# Fitting a Nanobody to a VapC Family Toxin

A protein surface that mixes oily and polar groups poses a problem for any binder: it must cover the nonpolar side chains while compensating the polar groups it cuts off from water. The site here is such a surface, formed by helices and a short loop on a type II toxin-antitoxin system VapC family toxin from Chloroflexota. All structures and binding outcomes below are computed, and none has been measured.

Target sequence: MNYLLDTCVINELISTHPNPDVIGFVDSLEQEEIYLSVITVGEITKGIHLLPNSERKRQLETWLRDAFLARFDGHILPLDTKVFMRWGELSANLERLGLPPASAMDSLIAATALTHQMVLVTMHEDDFRNTQLEIVNPW

Starting nanobody: QVQLQESGGGLVQAGGSLRLSCVASGRDISGMFNVWFRQAPGKERKFVAAITDGDTQYAESVKGRFTISRDNAKNTVHLQMNSLKPEDTAVYYCHSYDKWRLEFYWGKGTQVTVSS

The predicted pose of the binder on its target:
């Protein structure tokens, strides 16, 4: 089974006081089963760039370039044509049912997981409740 | 690479104490997230205690009875277990998580058995 990690999982993995249940869940997965969206790369990059200049910011910049991207090389999924077609289908279905969509980023993450038949790992299952995704919340 | 070796398990009567040690080799684990997990027969592995940068976390079932500590000079993590109960019976695993490399290390476990 393949897993798409939402950005909140990565933030937890690098936090000062990470939740041990999240750590234990991610560690239980086979490396070849773990994927990210390019959206997560962008969100992490944005978060680092919003930090004030500091040793921690420099440490995170080095980590992003030298460890994070290398660790997931070959496992960072793009927003390509098939993902956007799935996003269009999902968005139309939610609108037809009169349901509010998740944010644009969340709906694109959901479309990525659906396109690649992945389980989404997130703490925000309510944001995805109308997407028919299989979700794991390891919190 | 980090290799972890647990010791200090054994048989003890309820109310007794044990001190577990986890000695690491390969790299310094003082900058890592160091955790004890336990697994009772036929059950899922459960969080027990964690230490990072001097801050500690405990599962509610062990709070006040167990103390995690780290000896950086010896590259060793300890779990002092007091007021032991039969429900503490499990294999105890040492775990180190290097958040900067996103790498996970496990020991082979040490058996703790608490008799009534």
């Amino acid at each position: 089974m393949n897993y798409l990690l939402d950005t909140c999982v990565i933030n937890e993995l690098i936090s000062t006081h990470p939740n041990p249940d999240v750590i234990g869940f991610v560690d239980s997965l086979e490396q070849e089963e773990i994927y990210l969206s390019v959206i997560t790369v962008g969100e992490i990059t944005k978060g680092i760039h919003l930090l004030p200049n500091s040793e921690r910011k420099r440490q995170l910049e080095t980590w992003l370039r030298d460890a994070f991207l290398a660790r997931f090389d070959g496992h960072i999924l793009p927003l390509d044509t098939k993902v956007f077609m799935r996003w269009g289908e999902l968005s139309a279905n939610l609108e037809r049912l009169g349901l509010p969509p998740a944010s644009a980023m969340d709906s694109l993450i959901a479309a990525t997981a659906l396109t690649h038949q992945m389980v989404l790992v997130t703490m925000h299952e309510d944001d995805f409740r109308n997407t028919q995704l299989e979700i794991v919340n390891p919190w | 690479q980090v290799q972890l070796q647990e010791s200090g398990g054994g048989l003890v009567q309820a109310g007794g104490s044990l001190r577990l040690s986890c000695v690491a080799s390969g790299r310094d684990i003082s900058g890592m997230f160091n955790v004890w997990f336990r697994q009772a027969p036929g059950k899922e592995r459960k969080f027990v205690a964690a230490i990072t940068d001097g801050d500690t976390q405990y599962a509610e079932s062990v709070k006040g009875r167990f103390t995690i500590s780290r000896d950086n000079a010896k590259n060793t993590v300890h779990l002092q277990m007091n007021s032991l109960k039969p429900e503490d019976t499990a294999v105890y695993y040492c775990h180190s998580y290097d958040k900067w490399r996103l790498e996970f290390y496990w020991g082979k476990g040490t058996q703790v058995t608490v008799s009534s």

Residues are numbered sequentially along each chain, without an antibody numbering scheme. Each step tests one swap in the binder against the baseline, the best design so far.

## 1. Y97F

Y97 lies in CDR3 of the starting nanobody, which has no reliable bound arrangement and so no assignable contacts. With phenylalanine, predicted affinity is essentially unchanged. The variant also lacks a settled pose, so the comparison says little about this position, and the baseline stays.

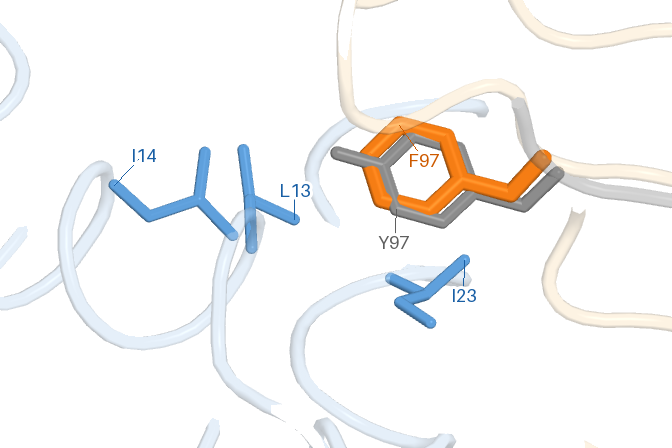
Y97F with target L13, I14 and I23; in close-ups the old side chain is gray, the new one orange and the target's residues blue. The close-ups each come from a single predicted structure, whose polar contacts are dashed; the text counts only contacts that most of the models share.

## 2. H95Y

H95, also in CDR3, likewise has no defined partners. Tyrosine makes the modelled interaction much stronger, and this design becomes the baseline. The nanobody now adopts a definite pose, with Y95 resting against target I23 and D27 and hydrogen-bonding to D27. A large ring tipped with a hydroxyl probably suits this pairing of a hydrocarbon with a carboxylate.

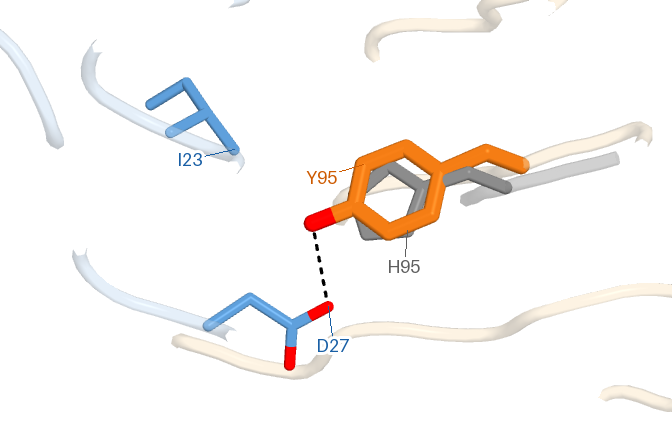
H95Y beside target I23 and D27.

## 3. Y97F

In the new baseline, Y97 lies against target L13 and I23 and hydrogen-bonds to the L13 backbone. Phenylalanine greatly underperforms in silico and is dropped. Its ring keeps both nonpolar partners but cannot make that bond. Contacts shift elsewhere too, with binder Q57 losing its bond to target P18, which suggests that the hydroxyl helps fix the whole pose.

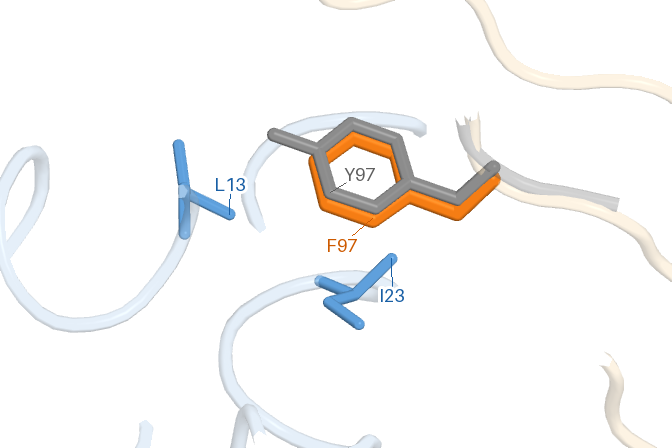
Y97F beside target L13 and I23.

## 4. Y95D

Y95, which touches target I23 and bonds to D27, becomes aspartate. Predicted affinity is far lower, so tyrosine stays. No dependable pose remains, plausibly because the swap removes the ring and brings a negative charge toward the acidic D27.

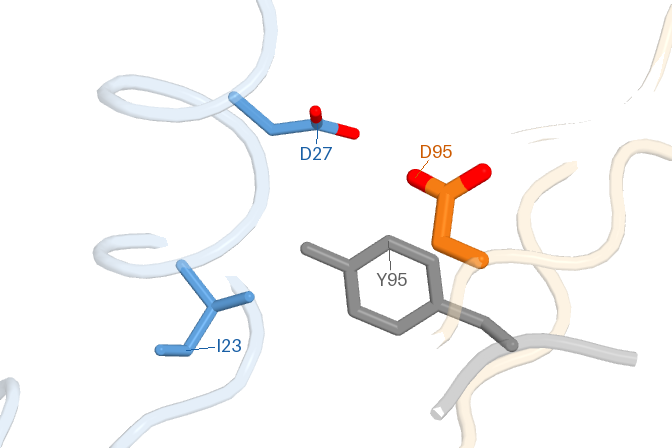
Y95D with target I23 and D27.

## 5. F104S

F104 in CDR3 also presses against target I23 and D27. Serine is expected to reduce affinity sharply and is not kept. It hydrogen-bonds to D27 but leaves I23, while binder Y95 loses its hold on D27 and Q57 its bond to P18. A small polar group seems a poor exchange for the ring's broad surface.

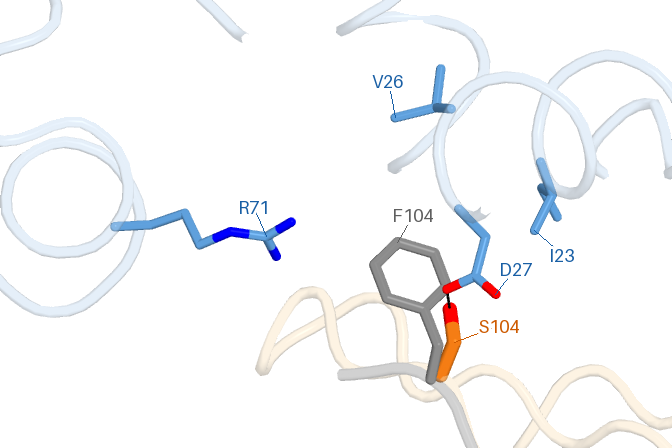
F104S with target I23, V26, D27 and R71.

## 6. W100I

W100 in CDR3 spreads across target I14, Q59, L60 and W63. With isoleucine the modelled interaction gets much weaker, and the baseline stands. The variant has no reliable placement, probably because a compact, branched side chain cannot span the area that the indole covers.

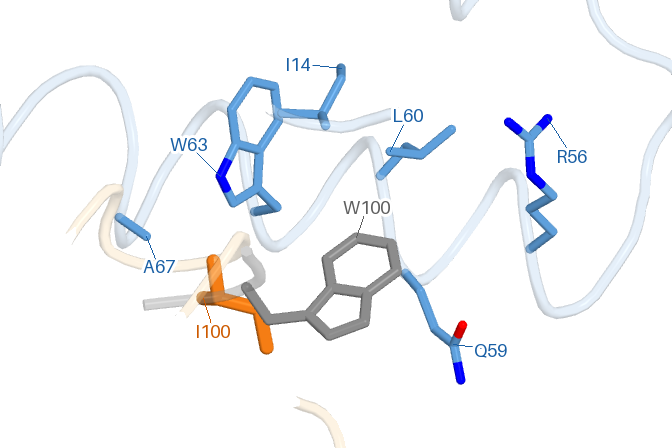
W100I with target I14, R56, Q59, L60, W63 and A67.

## 7. Q57Y

Q57 in CDR2 hydrogen-bonds to the backbone of target P18. The tyrosine variant underperforms by a wide margin in silico and is discarded. Y57 leans on target H17, and binder L102 picks up L13, but the backbone bond is gone. The slim, flexible amide may fit this loop more easily than a rigid ring.

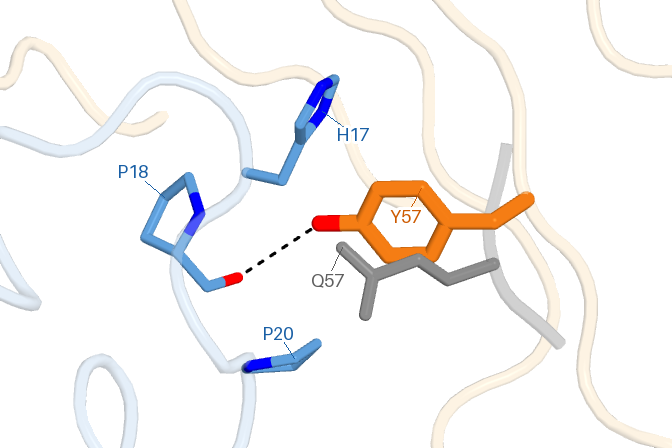
Q57Y near target H17, P18 and P20.

## 8. W100L

Leucine now replaces the tryptophan that covers target I14, Q59, L60 and W63. Predicted affinity is much lower, and W100 remains. As with isoleucine, no trustworthy pose emerges. Hydrophobicity alone therefore appears insufficient here, and the size and flatness of the indole likely matter.

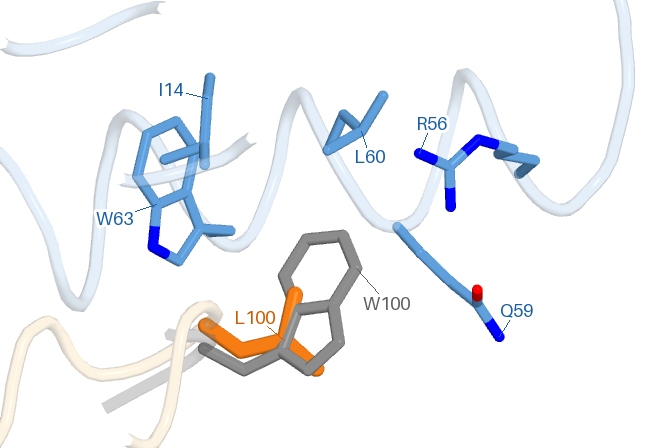
W100L with target I14, R56, Q59, L60 and W63.

## 9. F33L

F33 in CDR1 sits against target P18 and P20. Leucine is expected to enhance affinity and is carried forward. L33 retains the P20 contact, and binder F37 in the framework now reaches that proline too. The smaller side chain may let P20 settle more snugly against the nanobody.

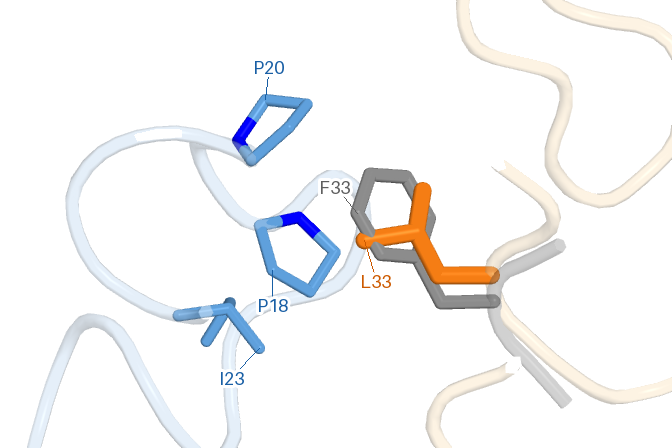
F33L near target P18, P20 and I23.

## 10. F104H

Histidine takes the place of the phenyl ring lying on target I23 and D27. The modelled interaction gets weaker, so F104 is retained. H104 touches and hydrogen-bonds to D27 but gives up I23, and binder Y95 loses D27. Target P20 also trades binder F37 for A50 and Q57. The polar ring may compete with Y95 while covering less nonpolar surface.

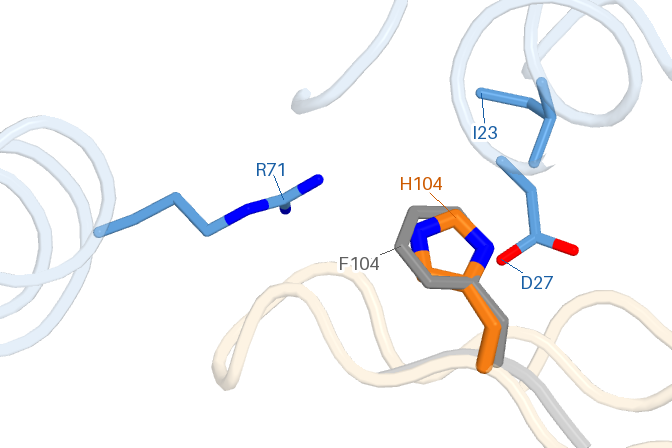
F104H with target I23, D27 and R71.

## 11. Y95H

This swap restores the original histidine where tyrosine meets target I23 and bonds to D27. Predicted affinity is lower, and the baseline is unchanged. A pose survives, with binder W106 against D27, but H95 only grazes its partners. Histidine is apparently too short to do the tyrosine's job.

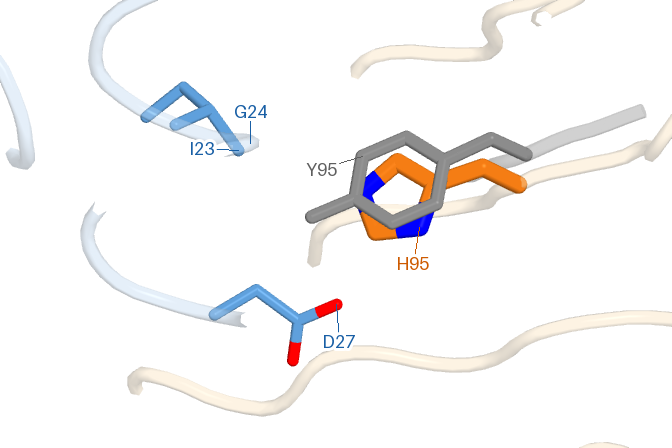
Y95H with target I23, G24 and D27.

## 12. T52I

T52 in CDR2 contacts H17 in the target's loop. Isoleucine outperforms it in silico and joins the baseline. I52 has the same partner, so the contacts do not explain the gain, although a larger nonpolar side chain may cover the histidine ring more fully.

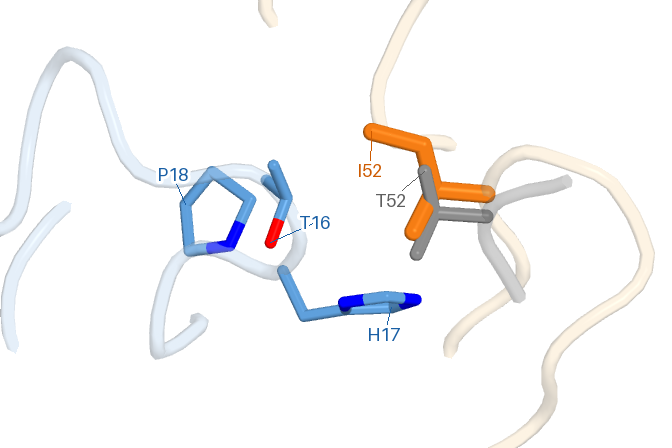
T52I beside target T16, H17 and P18.

## 13. Y97D

Y97 now touches target P18 as well as L13 and I23, and still bonds to the L13 backbone. Aspartate is expected to reduce affinity greatly and is rejected. The pose becomes uncertain, which is understandable if a short, charged group can neither reach the backbone nor shed its water among nonpolar neighbors.

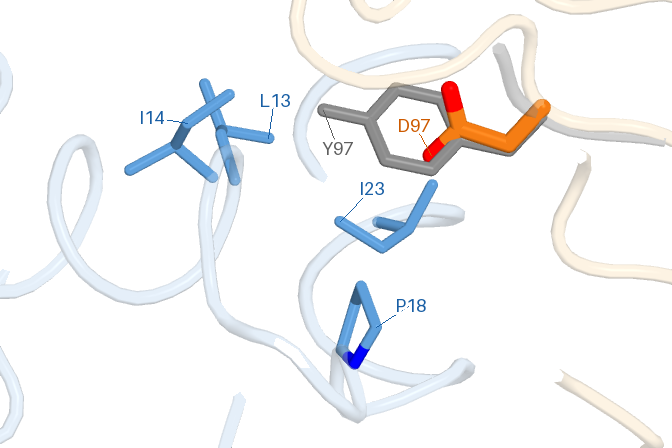
Y97D laid onto the baseline's pose, with target L13, I14, P18 and I23.

## 14. Y97M

Methionine is tried in place of the same tyrosine, with its L13 backbone bond and its packing against target L13, P18 and I23. The modelled interaction gets far weaker, and Y97 stays. No clear pose is found. Taken with phenylalanine and aspartate, this suggests that the position needs both ring and hydroxyl.

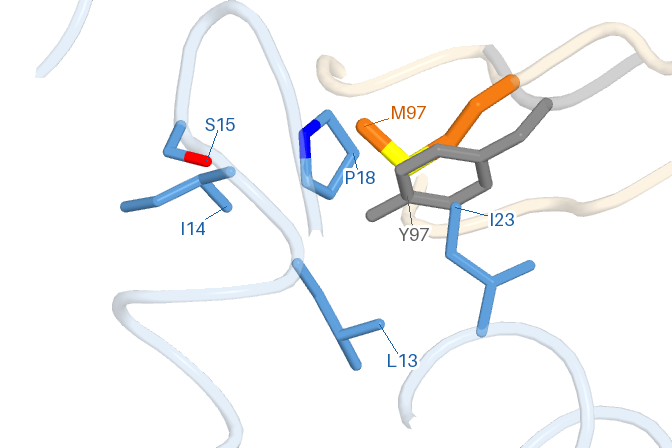
Y97M with target L13, I14, S15, P18 and I23.

## 15. L102E

L102 in CDR3 nestles against target L13 and R71. With glutamate, predicted affinity is much lower, so leucine is kept. A salt bridge to R71 might seem available, yet no reliable pose forms. The cost of placing a charge beside L13 probably outweighs any such attraction.

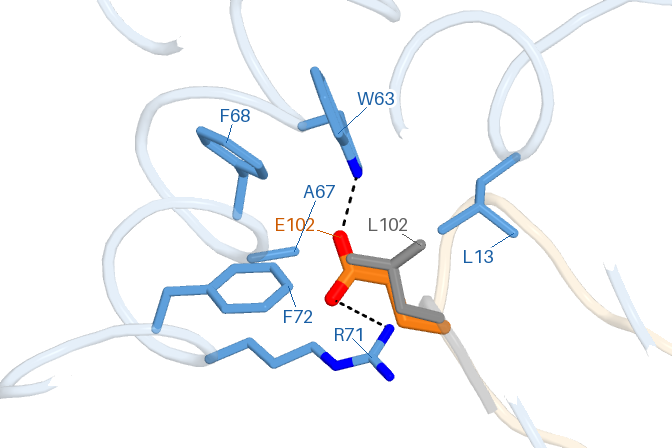
L102E with target L13, W63, A67, F68, R71 and F72.

## 16. F104M

F104, still against target I23 and D27, becomes methionine. The variant underperforms in silico and is set aside. M104 touches D27 but misses I23, and binder Y95 loses its hydrogen bond, though K99 gains one to the target T16 backbone. A flexible chain seems to support this corner less well than a flat ring.

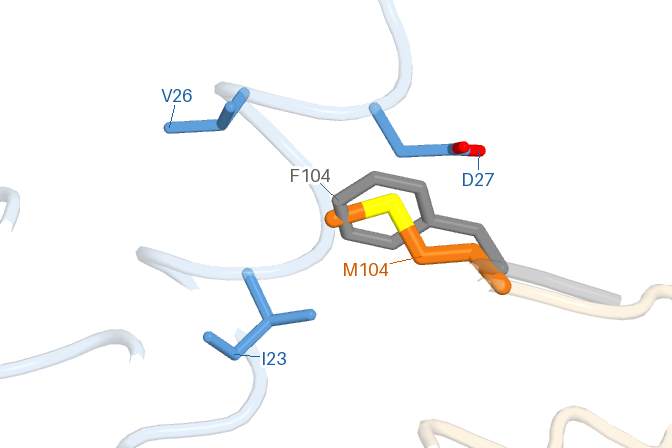
F104M with target I23, V26 and D27.

## 17. L33I

In the current baseline, L33 contacts both target P18 and P20. Its isomer isoleucine is expected to reduce affinity substantially and is not adopted. I33 keeps only P18, and binder V35 and F37 also lose P20, despite new CDR3 contacts with target W63 and F72. Branching next to the backbone may unseat the proline.

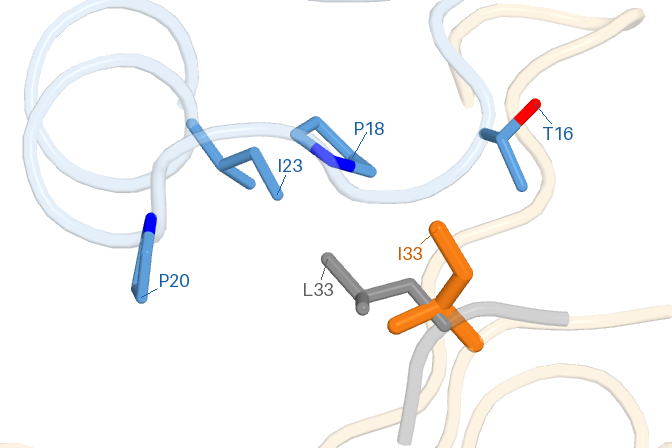
L33I with target T16, P18, P20 and I23.

## 18. F104S

Serine again replaces the ring on target I23 and D27, now in a design carrying L33 and I52. The modelled interaction gets much weaker, and the baseline holds. S104 bonds to D27 while binder Y95 loses that bond. Every replacement tried here sacrifices both the I23 contact and the Y95 bond, so F104 may also brace the tyrosine.

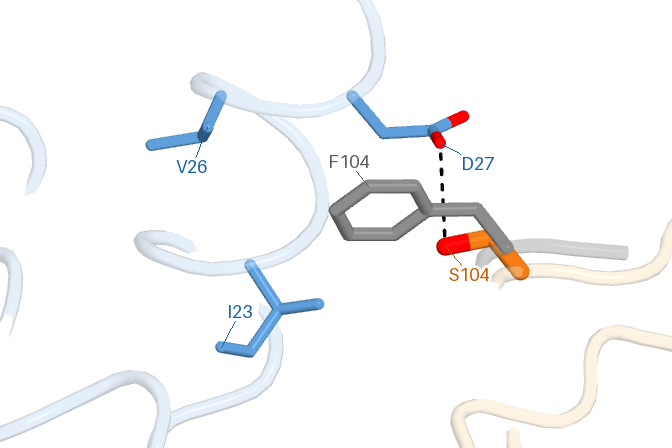
F104S with target I23, V26 and D27.

## What this target wants

The best design combines H95Y/F33L/T52I. It has a well-defined modelled interface and far higher predicted affinity than the start.

Final nanobody: QVQLQESGGGLVQAGGSLRLSCVASGRDISGMLNVWFRQAPGKERKFVAAIIDGDTQYAESVKGRFTISRDNAKNTVHLQMNSLKPEDTAVYYCYSYDKWRLEFYWGKGTQVTVSS

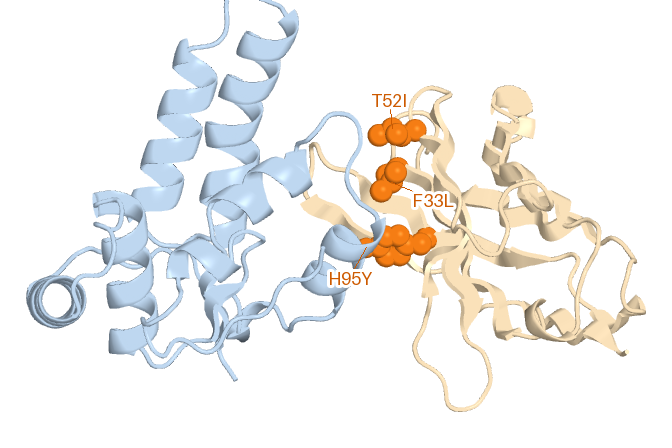
The final complex, with the target pale blue, the binder pale orange and side chains that differ from the start as orange spheres.

The predictions favor large aromatic side chains in CDR3, with hydroxyls where polar partners are within reach. Binder Y95 and F104 cover target I23 and D27, and Y95 and W106 hydrogen-bond to D27. Y97 joins nonpolar packing to a bond with the L13 backbone, W100 spans I14, Q59, L60 and W63, and L102 offers a nonpolar face to L13 and R71.

Around the target's loop, the models prefer aliphatic residues of the proper shape. Leucine at binder position 33 shares P20 with V35, F37 and F47, while isoleucine at 52 meets H17 alongside the hydrogen-bonding D55.

The predictions argue against acidic residues at binder positions 95, 97 and 102, smaller replacements for the CDR3 rings, isoleucine at 33 and tyrosine at 57. They also disfavor gaining a hydrogen bond at 104 at the expense of existing packing.